Biochemist: The target is a Streptomyces protein of the polyketide cyclase/dehydrase and lipid transport family, and the binder is a nanobody, numbered sequentially along its chain.

Target: MQLTMSRLSVPSRTPLPEGLDAELREAGVFWDAVRVPGDSGERVLAVLDDDCGAVIRDACNRTVYFMVRPGAADAWRFPVEARVRVLGTGCYVVVPPPHCDRWAAVFWARPVVNGRVLTRSRRLHAVIQNVVAGASAR

Starting nanobody: QVQLVESGGGLVQPGGSLRLSCVDSRSLVGDSQANWYRQAPGKERELVAALLDADRTYYADSVKGRFTISRDNAKNTVYLQMRDLKPEDTAVYYCNLVPFNNRDSGPWGQGTQVTVSS

Here is the predicted structure of the unmutated complex.
């Protein structure tokens, strides 16, 4: 059953929260999320530097979430030990408010700059591939 | 094809408890986000609880403190423990598993009816 479920609210016109609180947002509407955990996630951030969109950091789970165009990561494949996850339609992500405190459990590793939410999918894919391949070669 | 089965609903008095189960024949519970939704007559289906990455859970405000989502990977089962049930909790409850890495989530189950009345 791939029927569209009725939802509690109409999908937001904005890809990210506008209020003061973190929100649970469904992937697959404005973005899909790409989860890259541990040192690999931080390495991907360092390689991208400012050539990326918004990035969520989940401090409790020591992981980062990149946002890409919905569907862009559907065919991506990585070694299972890299623990990369693609979260699409039906997955929910805790998204921090625009001005969250760095002491919060979930906050922006990279905020929106110049309206850019999404990271270019080909760029992100290549960087993740190189980072996870480099980790395995060690 | 039915790959996901909800059970454990029933008729209960206000203040009572029920434990819902969601069994997935694909053995994907450990590699999926787990969601519980409910739909009351005349209303849209709403997200009630979700088991997100690792240990992170979500609960709708209307059930926070009363409902607990959990899973048992060995049994391919997701649970929703409901306590202090209220008439407003009356609905058909649906489980949904969304596999990571864009694998097909499969069809919805039939759901399980929960009725809370005196």

What is the site like?

Structural biologist: It is largely strands, with a hydrophobic surface around target L24, L87, C91 and Y92 beside the charged R35, D58 and R85. All structures and binding effects here are computed, not measured.

Biochemist: Which binds more strongly, the starting parent or a variant with Q33→N and L52→I?

Structural biologist: Q33 in CDR1 touches target C91 and Y92, hydrogen-bonding to the latter's backbone; L52 in CDR2 touches L24 and Y92. The parent is predicted to be stronger. N33 only grazes the target and both positions lose Y92, so poorer reach may matter, though neither substitution is isolated.

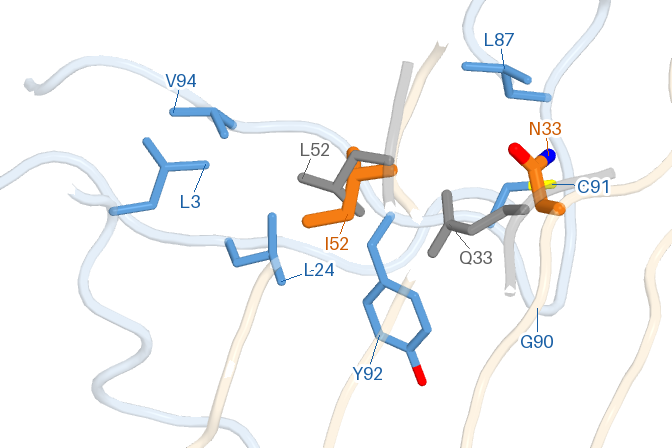
Q33→N and L52→I near target L24, C91 and Y92, with old side chains gray, new ones orange and target residues blue. Here and below, any dashes link polar atoms that lie close in one sampled model; only those that persist from model to model count as bonds in the text.

Biochemist: What is the expected effect of R56→F?

Structural biologist: R56 in CDR2 forms a salt bridge with target D58. Binding is expected to fall sharply. Phenylalanine lies against target M1, L3, D58 and V106, but that packing apparently cannot replace the charge pair.

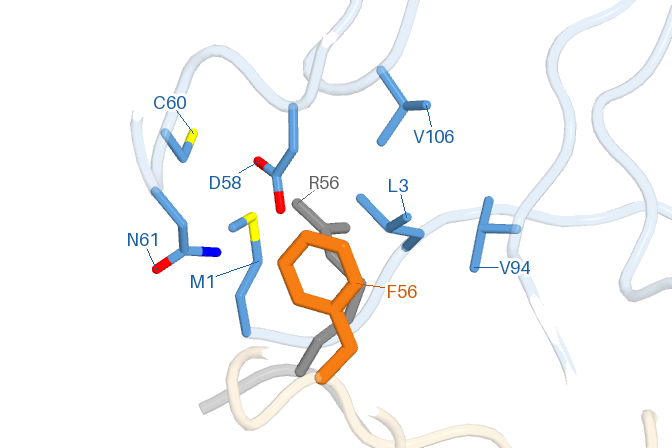
R56→F near target M1, L3, D58 and V106.

Biochemist: Is binding gained or reduced with N35→E, R56→Y, Y58→P and F100→S?

Structural biologist: N35 contacts target G90 and Y92, R56 pairs with D58, Y58 touches L24, and F100 in CDR3 covers R85, L87 and C91. Predicted binding is greatly reduced. No reliable pose emerges, so contacts cannot apportion the blame.

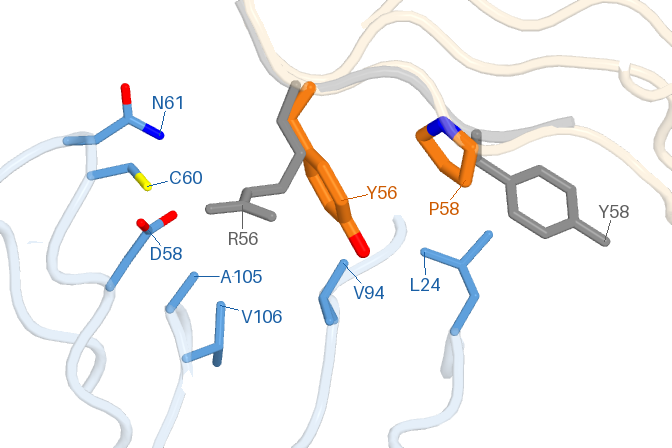
R56→Y and Y58→P, overlaid on the parent's pose, near target L24 and D58.

Biochemist: Are N35→M, Y58→R, V98→Y and S105→A likely to strengthen binding?

Structural biologist: N35 bonds to target G90's backbone, Y58 meets L24, V98 rests on G90 and C91, and S105 has no steady partner. No, the prediction is much weaker binding. M35 loses that bond, R58 meets target L3 and M5, and Y98 keeps valine's partners. Binder Y37, D53 and F100 also lose interactions, perhaps because the added bulk disturbs the fit.

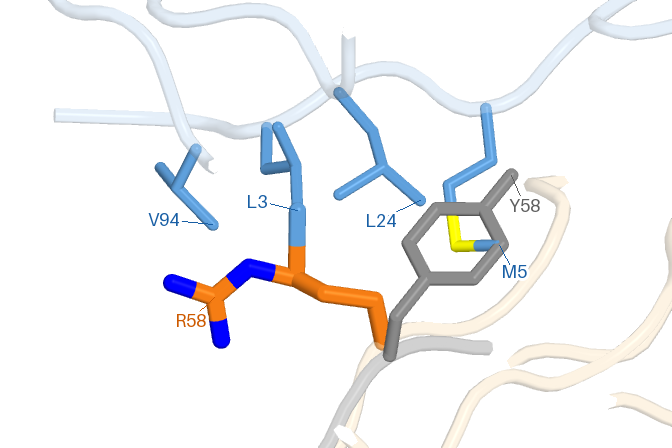
Y58→R near target L3, M5 and L24.

Biochemist: How does a variant with Q33→M, R56→H, N101→I and N102→R rank against the parent?

Structural biologist: Q33 and R56 hold target Y92 and D58; in CDR3, N101 bonds to target V86's backbone and N102 to D74. The parent is modelled as far stronger. M33 meets target L87 and C91, H56 hydrogen-bonds to D58 and N61, I101 only skims the surface, and R102 has no lasting contact. Losing both the salt bridge and the CDR3 bonds plausibly explains it.

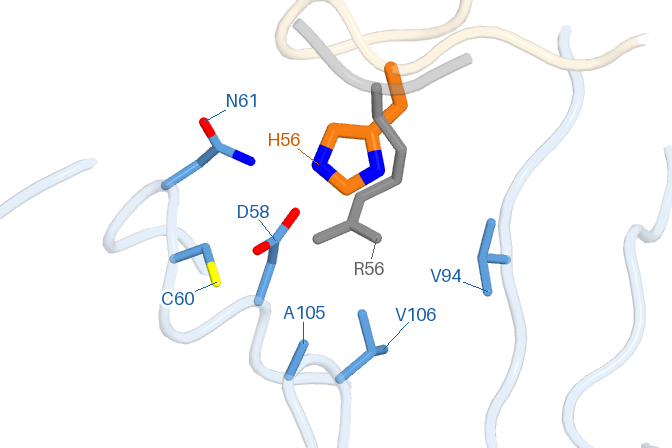
R56→H near target D58 and N61.

Biochemist: What should I expect from A54→S?

Structural biologist: A54 in CDR2 rests against target N61. The substitution is expected to enhance binding, and this variant becomes the parent. Serine lightly touches target D58, N61 and Y65, while binder D53 trades its salt bridge with R85 for a backbone hydrogen bond. A small, neutral hydroxyl may suit this polar corner.

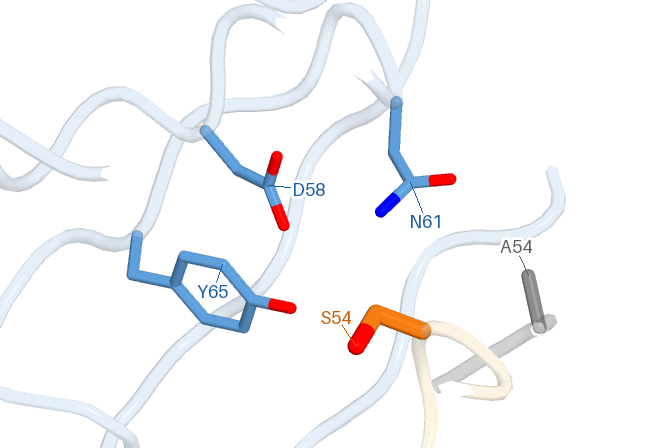
A54→S near target D58, N61 and Y65.

Biochemist: Do we gain or lose binding with L52→F and R56→S?

Structural biologist: L52 touches target L24 and Y92; R56 pairs with D58 and now touches L3. We lose heavily, by prediction. F52 keeps leucine's partners, but S56 bonds to target N61 instead of D58, and binder D53 loses Y65 and R85. The missing positive charge is again a likely cause.

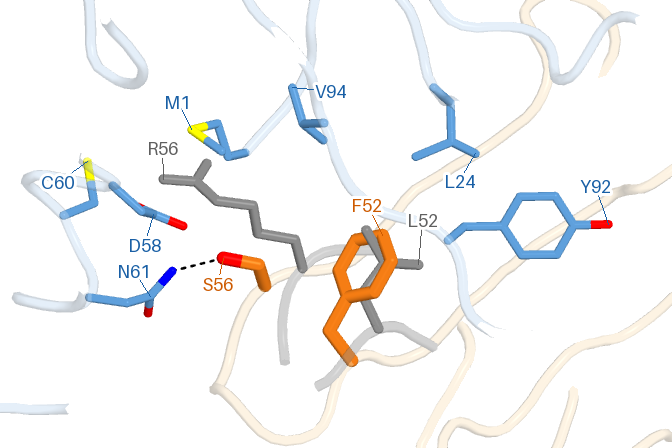
L52→F and R56→S near target L24, D58, N61 and Y92.

Biochemist: Is N96→Y likely to strengthen binding?

Structural biologist: N96 in CDR3 just brushes target G90. No, it is predicted to weaken it. Tyrosine finds no steady partner, and contact with target L3 passes from binder R56 to Y58. These contacts do not really explain the loss.

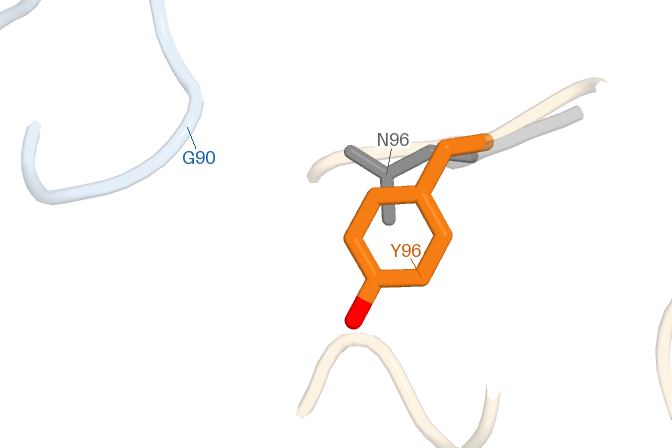
N96→Y near target G90.

Biochemist: Which is stronger, the parent or a variant with D53→Y and N101→D?

Structural biologist: D53 in CDR2 pairs with target R35, bonds to Y65 and R85, and touches L87; N101 bonds to V86. The parent is predicted to win by a wide margin. The pose shifts, Y53 merely leans on R35, and D101 disengages. Two polar anchors seem to go at once.

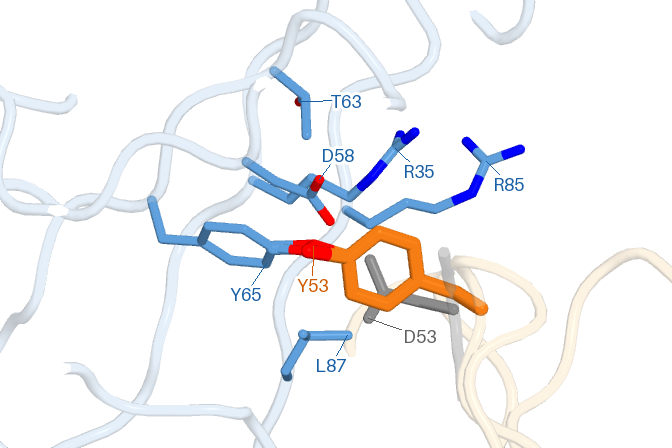
D53→Y near target R35, Y65 and R85.

Biochemist: What effect is expected from A34→L with D55→G?

Structural biologist: Neither A34 in CDR1 nor D55 in CDR2 steadily touches the target. Binding is expected to improve, so both substitutions join the parent. The new residues make no steady contact either, and binder Q33 even loses target Y92. Contacts do not explain the gain; altered internal packing or loop flexibility might.

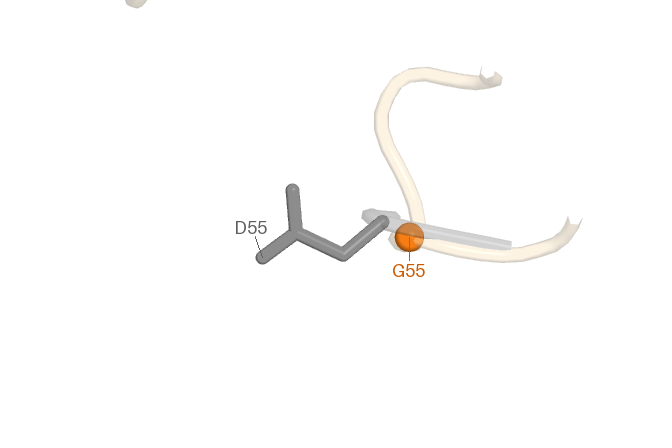
D55→G, with no target residue close enough to draw.

Biochemist: Is binding gained or reduced with Q33→L, S54→L, F100→E and R103→A?

Structural biologist: Q33 touches target C91 and F100 covers R85 and L87, while S54 grazes the D58 corner and R103 grazes D74. Computed binding is reduced. In a shifted pose, L33 meets target R85 and C91, L54 meets R35, N61 and T63, E100 keeps only R85, and A103 sits free. Losing the aromatic cover over L87 may contribute.

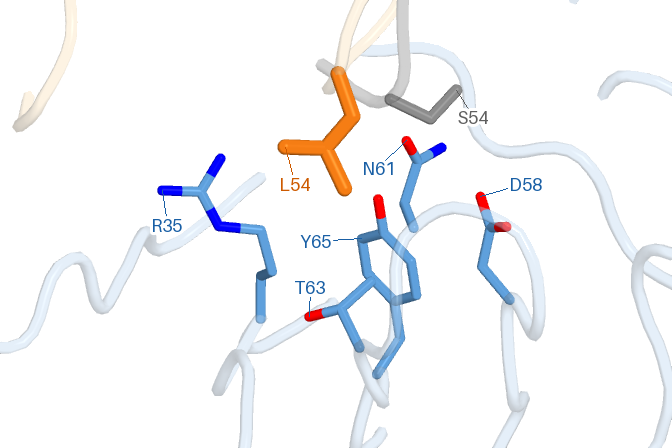
S54→L near target R35, N61 and T63.

Biochemist: Are S54→D and G106→F likely to help?

Structural biologist: S54 sits lightly against target D58, N61 and Y65; G106 in CDR3 has no regular partner. No, weaker binding is predicted. F106 hardly reaches target T89, while D54 puts a negative charge beside D58, making repulsion the likelier cause.

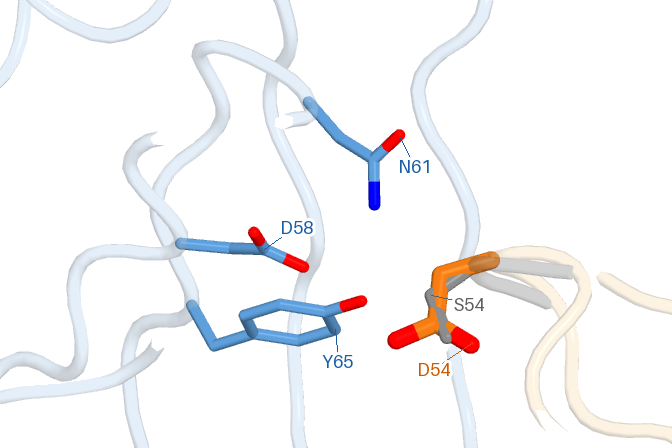
S54→D near target D58, N61 and Y65.

Biochemist: Rank the variant with R56→N, F100→L, R103→L and P107→F against the parent.

Structural biologist: R56 pairs with target D58, F100 covers R85 and L87, R103 brushes D74, and P107 has no steady contact. The parent is computed to bind far more strongly. The pose moves: N56 meets target M1, L100 keeps only R85, L103 meets R77, and F107 stays free. The lost salt bridge probably matters, and leucine may cover less than the ring does.

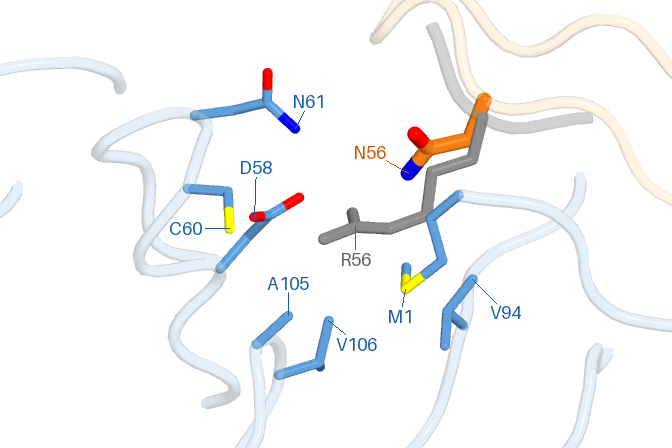
R56→N near target M1, D58 and N61.

Biochemist: What is the expected effect of Q33→D alone?

Structural biologist: Q33 lies against target C91. Binding is expected to diminish greatly. There is no trustworthy pose to read, but a short, charged side chain may be costly to bury against this largely nonpolar patch.

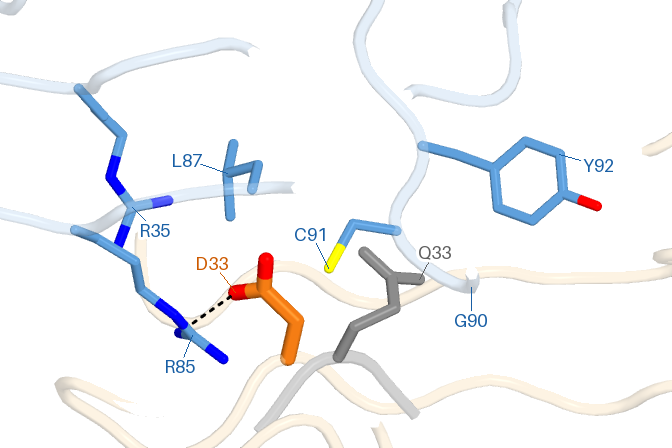
Q33→D near target L87, C91 and Y92.

Biochemist: Is binding gained or reduced with N35→F, Y58→P, G106→Y and P107→R?

Structural biologist: N35 in CDR1 bonds to target G90 and touches Y92, Y58 in CDR2 touches L24, and the other two lack steady partners. A gain is predicted, and all four carry forward. The pose shifts, with F35 against target Y92 and P58 against L3, M5 and L24; Y106 and R107 remain unengaged. Binder Q33 regains its bond to Y92's backbone and framework L47 reaches target M5, although Y37, L47 and L52 let go of Y92.

Better hydrophobic packing may be responsible, but no substitution earns the credit alone. Y58→P also appears in the much poorer variant that replaces R56 and F100, so its company evidently matters.

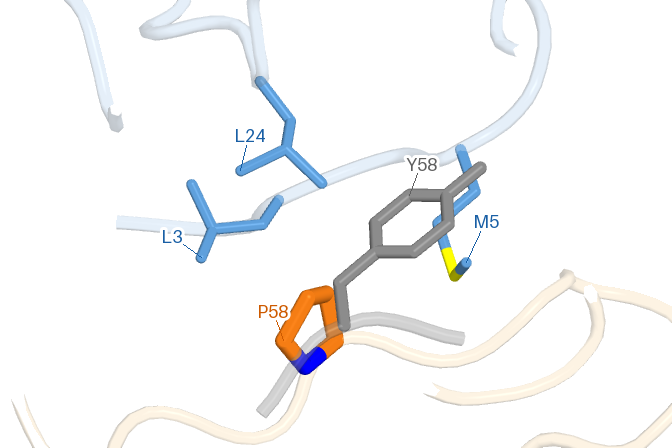
Y58→P near target L3, M5 and L24.

Biochemist: Are R56→F and F100→D likely to strengthen this parent's binding?

Structural biologist: R56 still pairs with target D58, and F100 covers R85 and L87. No, they are predicted to weaken it severely. F56 meets target M1, L3 and V94, D100 scarcely touches V84 through V86, and binder D53, N101 and N102 lose interactions. Removing the charge pair and the ring probably loosens both loops.

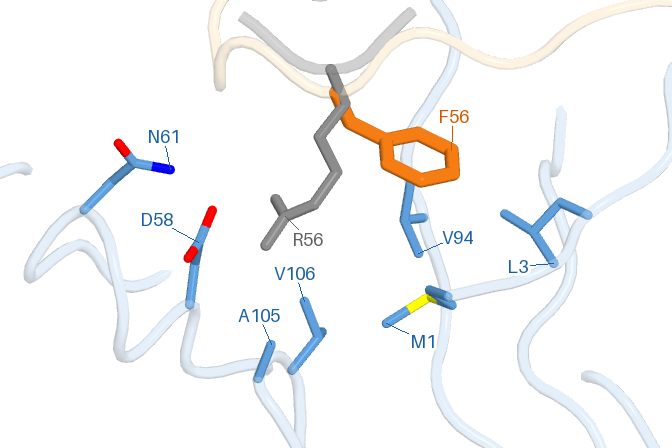
R56→F near target M1, L3, D58 and V94.

Biochemist: Which design is best overall?

Structural biologist: The one carrying A34→L, N35→F, A54→S, D55→G, Y58→P, G106→Y and P107→R. It is predicted to bind far better than the start, with a confidently modelled interface.

Its sequence: QVQLVESGGGLVQPGGSLRLSCVDSRSLVGDSQLFWYRQAPGKERELVAALLDSGRTPYADSVKGRFTISRDNAKNTVYLQMRDLKPEDTAVYYCNLVPFNNRDSYRWGQGTQVTVSS

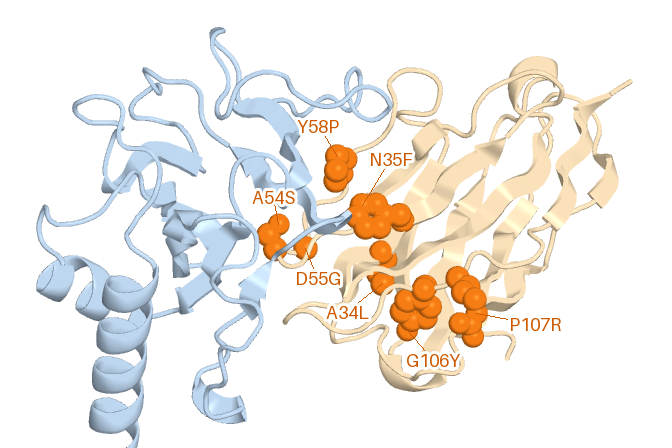
The final complex, with the target pale blue, the binder pale orange and side chains that differ from the start as orange spheres.

Biochemist: What does this target want from a binder?

Structural biologist: The predictions favor complementary charges in CDR2: R56 against target D58, and D53 against target R35 and Y65. The case for R56 is clearest, since every variant replacing it fares far worse. Between them, serine is favored at 54.

They also favor hydrophobic cover, with F35 on target Y92, P58 on L3, M5 and L24, V98 on G90 and C91, and F100 on R85 and L87. Binder Q33 and N101 add hydrogen bonds to the target's backbone. Much of this evidence comes from combined substitutions, so individual contributions remain uncertain.

They argue against shortening Q33, placing an acid at 54 beside target D58, putting tyrosine at 96, giving up the F100 ring, or trading either CDR2 salt bridge for an aromatic side chain.